Designing a minibinder for ribosome-binding factor A

The target is ribosome-binding factor A from an Acidobacteriota bacterium, a protein that helps the small ribosomal subunit mature. The site spans the face of a beta sheet, the edge of a neighbouring helix, and a charged loop leading into the last helix of the chain shown.

Target sequence: MLMPAPPHRHERLSDQVRDEVAELVAAELKDPRIGLATVTGVELSPDYRHVLALVTVLGEAEEQKRTLEGLESAAGFVAHELARRLRLRRMPEVVFALDRDAQEAERVDALLREMKGKP

The binder has 64 residues and meets this site with two helices.

Starting sequence: SREEVEEIFKRMVKRFERTPEEIRQFVARRGGSPEEAEILVPLLEERFLRRLRRLARRLAEALA

Predicted starting complex, target first:
């Protein structure tokens, strides 16, 4: 009997996809347009056919644009590697986007920790 | 301070407003359909809302 999806299956797959995309971006993409990019998260569509990968890019707006263009060019390769490494039956569609708020969110988390730590 | 946190929230919202259009342009550049973009934009929006709700909850707890 095939079991129903276990609790947190979506979250577990999302974590696996995030780890693989992060490794690919850090070590496997050779496009010279890609600067220092860090994957901050992924989102999977409910049917698991689409992957939205969020990245931060070190640098100013022009560096960020150039890096995103390189990542866009590599999206097919990333999709192919995800399907291969995670043994997916279907190659997902991968889309990269800038995580424009990651640094601001980190700053808020730090400020809130300071507020909770002060009597 | 509370004011610093609130100002950061305002900046986050202002910056986020352009990100859905970036996704639409990305999908269009690679020949994708508007339907594909409409699958992805809600994912991004829900992630952003989760982040804001989490931070707002932490702010409320810090002020209690």

All structures and binding effects here are model predictions, so experiments might show something different. Each round makes one substitution in the parent sequence, meaning the best design so far, and is judged against it.

Round 1. What does L43Q do in the binder's second helix? Prediction: the variant is expected to be a far weaker binder. Leu43 rests against target Glu43, Leu44 and Ser45, where a strand runs into a loop. With glutamine, no reliable complex emerges. Its polar amide is probably a poor replacement for leucine's hydrocarbon surface.

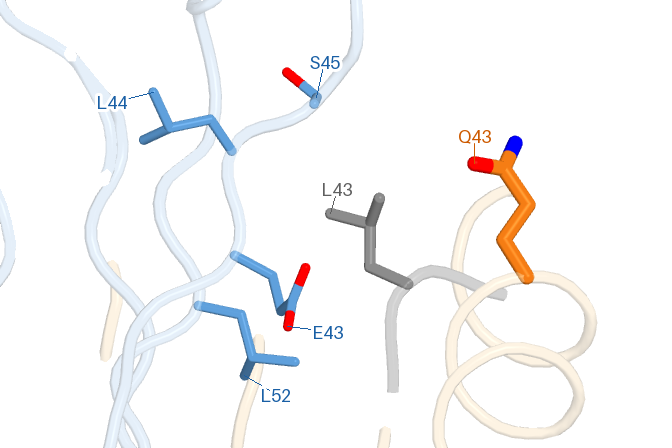
L43Q overlaid on the parent's pose, with the old side chain gray, the new one orange, and target Glu43, Leu44, Ser45 and Leu52 blue. These views use one predicted model apiece and draw its polar contacts as dashes; some don't hold up in repeat predictions, and the text doesn't count them.

Round 2. How does R58L fare, near the end of the same helix? Prediction: this design is predicted to bind much more weakly. Binder Arg58 forms a salt bridge, a pairing of opposite charges, with target Asp109 and leans on target Leu112. Leucine cannot supply the charge, which may be why the variant's placement becomes uncertain.

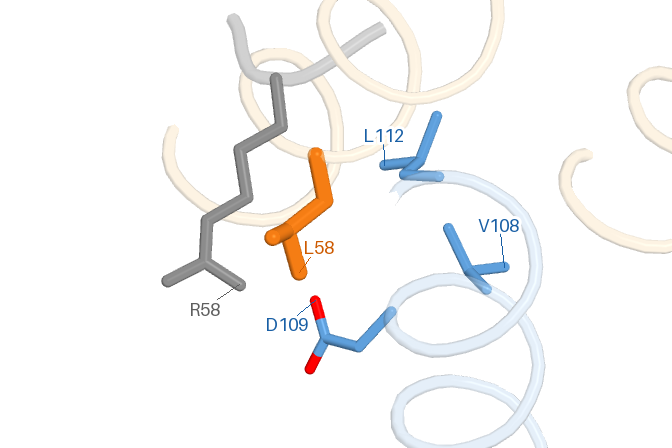
R58L overlaid on the parent's pose, beside target Val108, Asp109 and Leu112.

Round 3. What happens when R51F puts an aromatic ring midway along the second helix? Prediction: a far weaker binder is expected. Arg51 pairs with Asp99 in the target's loop and touches Ala105 in the helix beyond. The variant finds no convincing fit, plausibly because a rigid, uncharged ring leaves the aspartate short of a partner.

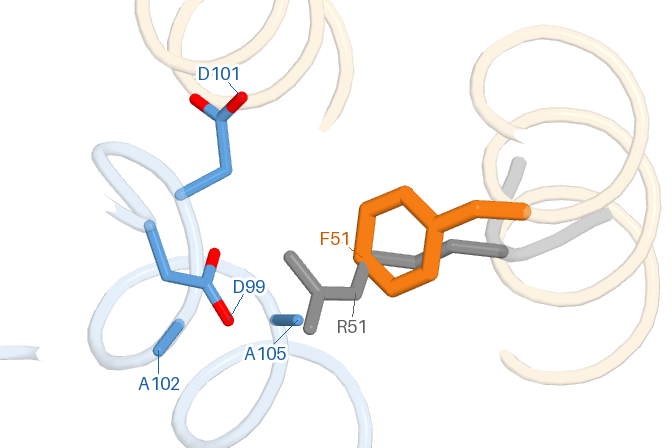
R51F overlaid on the parent's pose, beside target Asp99, Asp101, Ala102 and Ala105.

Round 4. What about L55K, one turn further on? Prediction: the variant is predicted to bind far more weakly. Binder Leu55 covers target Ala105 and Val108, a nonpolar patch on the last helix. Burying lysine's charge there would probably be costly, and the variant has no well-defined position on the target.

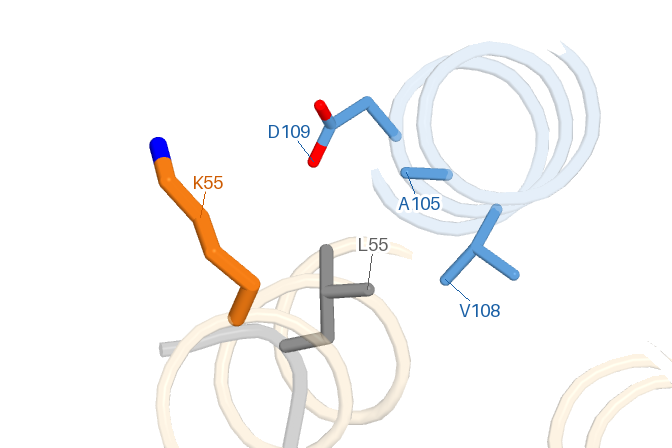
L55K overlaid on the parent's pose, beside target Ala105, Val108 and Asp109.

Round 5. Does L40M, an exchange of hydrophobic residues, make a difference? Prediction: it is expected to give a much weaker binder. Leu40, early in the binder's second helix, sits against His50 and Val95 on the target's sheet. The methionine complex is too uncertain to interpret, though the result suggests that leucine's compact, branched shape matters.

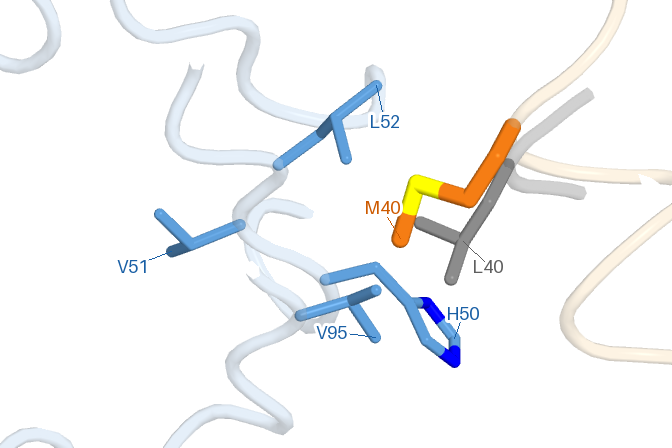
L40M beside target His50, Val51, Leu52 and Val95.

Round 6. What does a positive charge do in L43K? Prediction: the design is predicted to bind much more weakly. Target Glu43 might look like a partner for lysine, but no dependable binding arrangement appears. As with glutamine, a polar tip seems unable to replace leucine's packing along target residues 43 to 45.

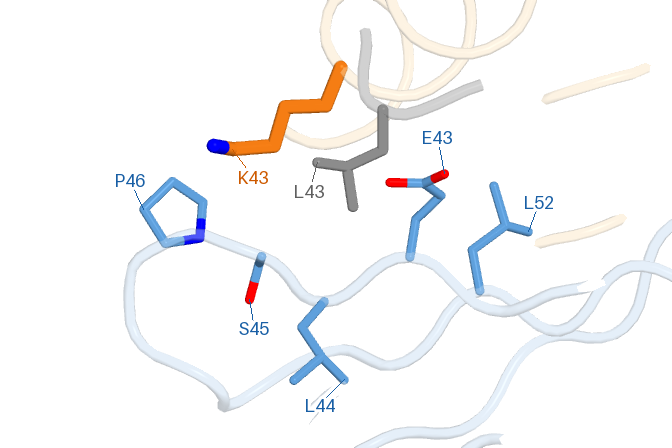
L43K overlaid on the parent's pose, beside target Glu43, Leu44, Ser45 and Pro46.

Round 7. How does F26S, in the binder's first helix, compare? Prediction: it is expected to be a stronger binder. Phe26 lies against target Glu72 and Val95, whereas serine only grazes Glu72. Elsewhere, binder Glu4 gains a salt bridge to target Arg107, and binder Arg15 meets target Arg100. Binder Arg30 loses a hydrogen bond to the backbone of target Val94, and binder Ile39 leaves target His50. Removing a bulky ring beside a charged residue may let the helix settle differently. F26S joins the parent sequence.

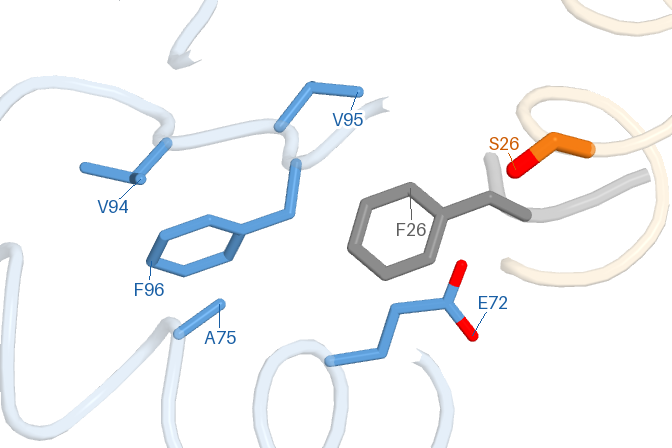
F26S beside target Glu72, Ala75, Val94, Val95 and Phe96.

Round 8. What follows from R30L, one turn away? Prediction: the variant is predicted to bind far more weakly. In the new parent sequence, Arg30 rests on target Val95, so leucine might seem a natural match. Yet the variant cannot be placed with confidence. Arginine's reach or charge may matter, but this contact alone does not explain the result.

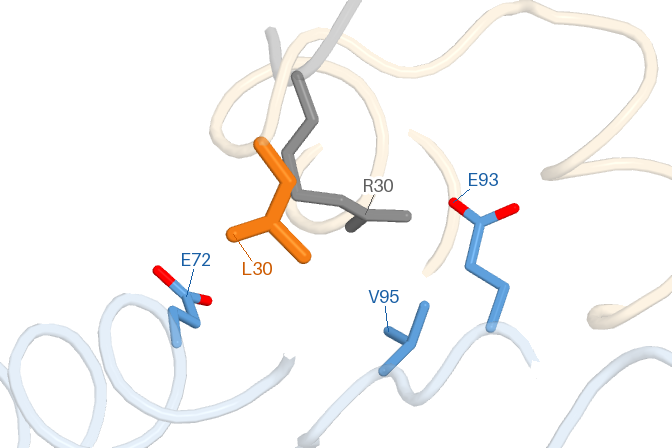
R30L beside target Glu72, Glu93 and Val95.

Round 9. What does moving a side-chain branch do in L43I? Prediction: this design is predicted to bind about as tightly as the parent sequence. Isoleucine keeps the contacts with target Glu43 and Ser45 and gives up the one with Leu44. Alongside the glutamine and lysine results, this suggests that hydrophobic character counts for more here than exact shape. The parent sequence keeps leucine.

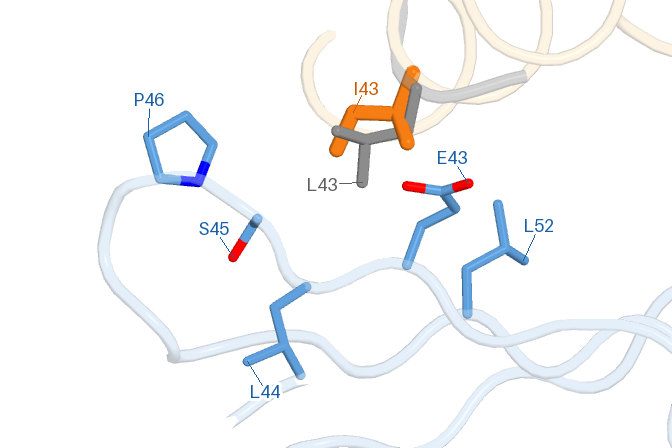
L43I beside target Glu43, Leu44, Ser45 and Pro46.

Round 10. What comes of reversing a charge at the binder's start with R2E? Prediction: the variant is predicted to bind more tightly. Arg2 only brushes target Met115, and Glu2 makes no lasting contact. Binder Arg11 and Met12 gain packing against target Glu104 and Ala105, respectively, while binder Glu4 and Arg15 lose salt bridges to target Arg107 and Asp101. These trades do not clearly explain the gain, although a negative charge often stabilizes the beginning of a helix. R2E is carried forward with F26S.

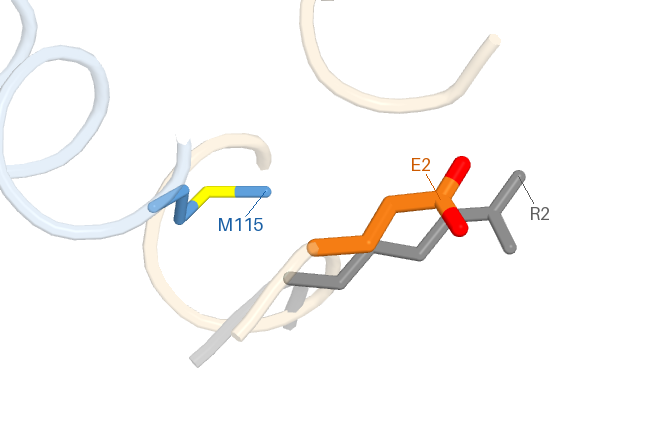
R2E beside target Met115.

Round 11. How does R15K, which preserves a charge in the first helix, turn out? Prediction: the result is expected to be a far weaker binder. Arg15 lies against target Arg100 and Glu104 and forms a salt bridge with the latter. Lysine yields no trustworthy complex, suggesting that arginine's broad, flat guanidinium group offers more than charge.

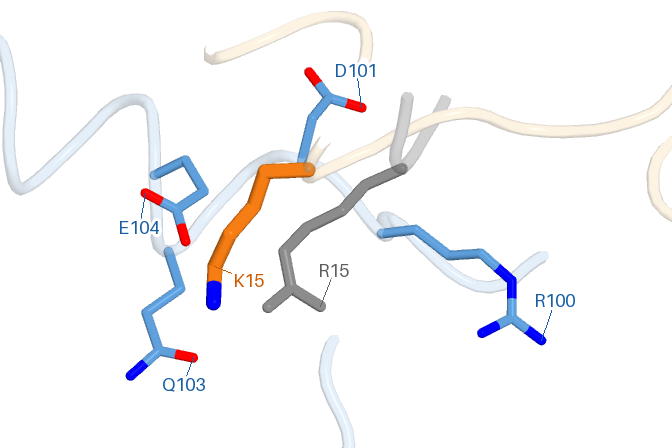
R15K overlaid on the parent's pose, beside target Arg100, Asp101, Gln103 and Glu104.

Round 12. What about R18I, three residues along? Prediction: it is predicted to bind much more weakly. Binder Arg18 has no persistent partner on the target, and the variant's position is unresolved, so contacts offer no explanation. Isoleucine branches close to the backbone and might disturb the binder's local shape.

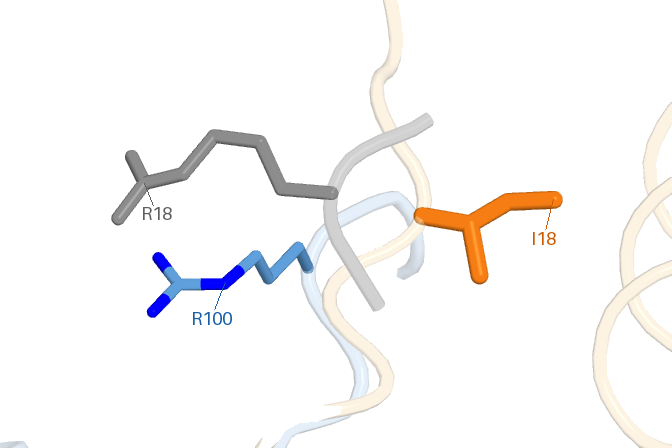
R18I overlaid on the parent's pose, beside target Arg100.

Round 13. What does shortening an acidic side chain do in E22D? Prediction: binding is expected to stay about the same. Glu22, in the binder's first helix, both touches target Arg100 and forms a salt bridge with it. Aspartate keeps the bridge without the packing, which suggests that the charge pair is the useful part. Glu22 stays in the parent sequence.

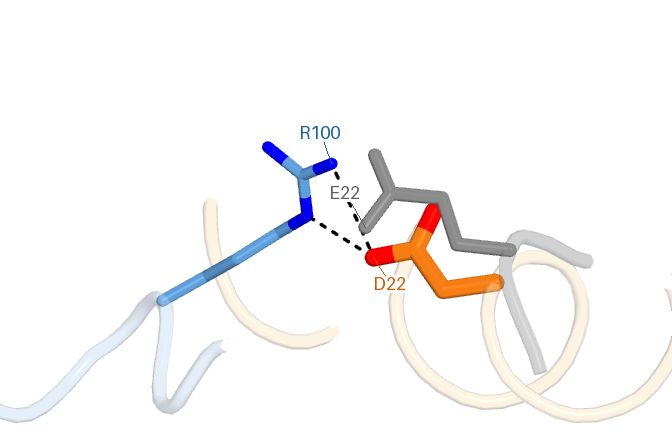
E22D beside target Arg100.

Round 14. How does E6L fare, early in the first helix? Prediction: a weaker binder is expected. Neither side chain keeps in contact with the target. Distant contacts shift both ways: binder Glu4 regains its bridge to target Arg107, for example, while binder Ile23 leaves target Leu52. The cause is unclear, though an exposed position may suit glutamate better than leucine.

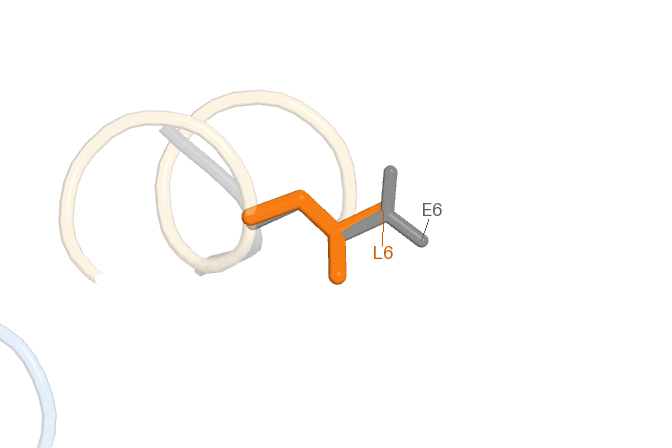
E6L, with no target residue close enough to draw.

Round 15. What happens with R47F, in the middle of the second helix? Prediction: the variant is predicted to bind far more weakly. Binder Arg47 hydrogen-bonds to the backbone of target Thr40, lies across target Glu43 and Leu54, and pairs with target Asp99. Phenylalanine touches all of these, plus Gly41, but makes neither polar interaction. Filling the space is apparently not enough.

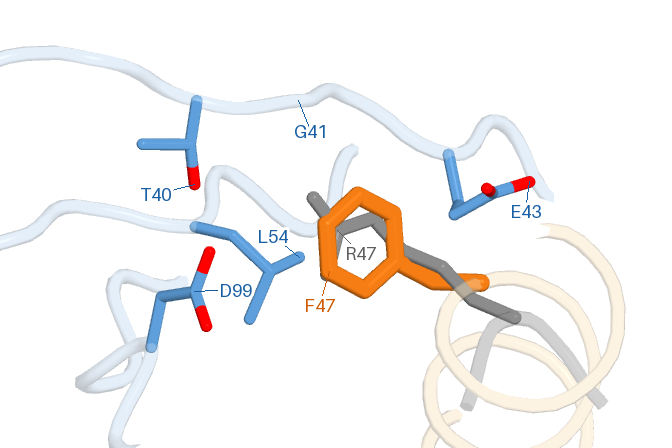
R47F beside target Thr40, Gly41, Glu43, Leu54 and Asp99.

Round 16. And what does a polar replacement, R47Q, do there? Prediction: this too is expected to be a much weaker binder. No clear bound arrangement emerges. Glutamine can donate hydrogen bonds, but it is shorter than arginine and neutral, so it probably cannot link target Thr40 and Asp99 in the same way.

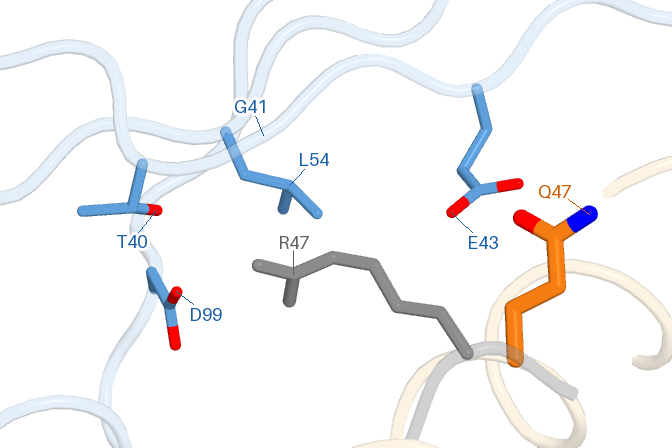
R47Q overlaid on the parent's pose, beside target Thr40, Glu43, Leu54 and Asp99.

Round 17. What is the effect of trading an acid for its amide in E22Q? Prediction: the design is predicted to bind more weakly. The salt bridge to target Arg100 gives way to a glancing touch. Since the shorter aspartate is tolerated, charge appears more important than length at this position.

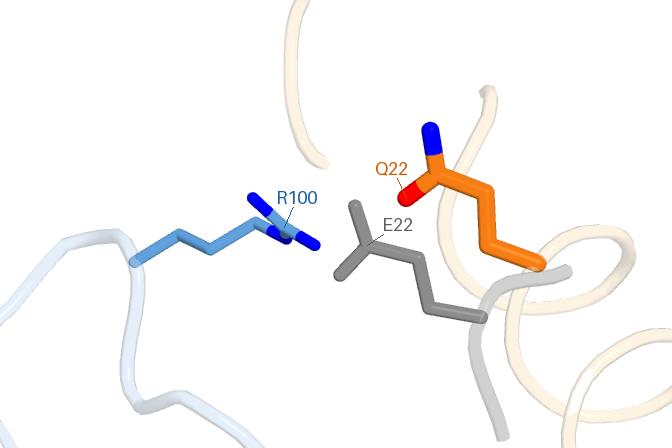
E22Q beside target Arg100.

Round 18. How does the second helix respond to R50P? Prediction: the variant is expected to be a far weaker binder. Arg50 forms a salt bridge with target Glu43, while proline holds no steady contact. Proline also lacks the backbone hydrogen that a helix uses for bonding, so lost charge and helix distortion could both contribute.

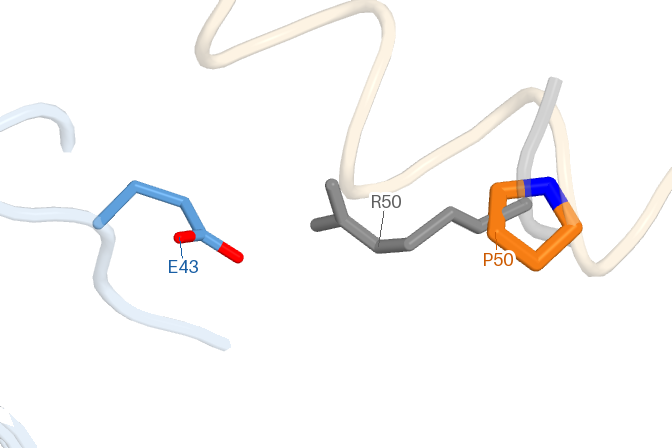
R50P beside target Glu43.

Round 19. What does exchanging positive residues do in R58K? Prediction: this variant is predicted to bind more weakly. Lysine keeps the salt bridge with target Asp109 and avoids arginine's close approach to the like-charged target Arg113, but it loses the packing against Asp109. Together with the larger drop for leucine in an earlier parent sequence, this suggests that both charge and shape count.

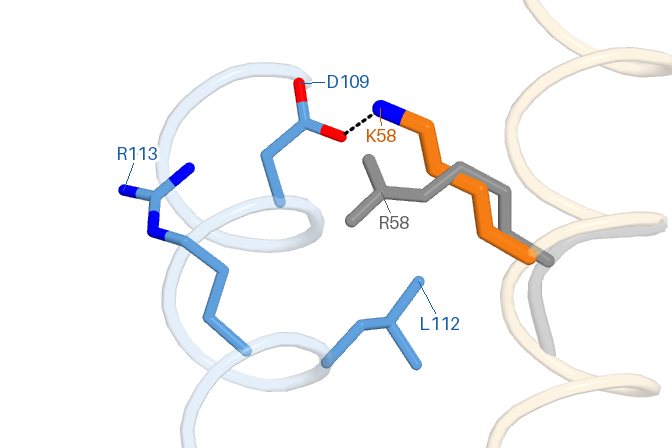
R58K beside target Asp109, Leu112 and Arg113.

The best design overall is F26S/R2E, which is predicted to bind far more tightly than the starting sequence. In its confidently modelled complex, binder Ser26 forms a hydrogen bond with target Glu72.

Final sequence: SEEEVEEIFKRMVKRFERTPEEIRQSVARRGGSPEEAEILVPLLEERFLRRLRRLARRLAEALA

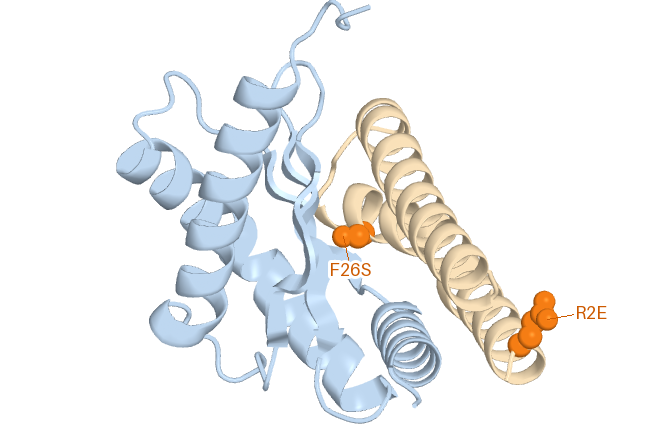
The whole final complex, with the target pale blue, the binder pale orange and the F26S/R2E side chains as orange spheres.

What does this target want from a binder? The predictions favor arginines facing its acidic residues: binder Arg15 at target Glu104, Arg47 and Arg51 at Asp99, Arg50 at Glu43, and Arg58 at Asp109. Target Arg100 calls for the reverse, a glutamate or aspartate at binder position 22. Among these charges, the predictions favor branched hydrophobic side chains, with binder Leu40 on the sheet, leucine or isoleucine at position 43, and Leu55 against the target's last helix. Serine is preferred to phenylalanine at binder position 26, and glutamate to arginine at position 2.

The predictions argue against polar side chains at binder positions 43 and 55, methionine at 40, proline within the second helix, and treating lysine as equivalent to arginine. They also favor keeping binder Glu6, Arg18 and Arg30, whose value is not evident from their contacts alone.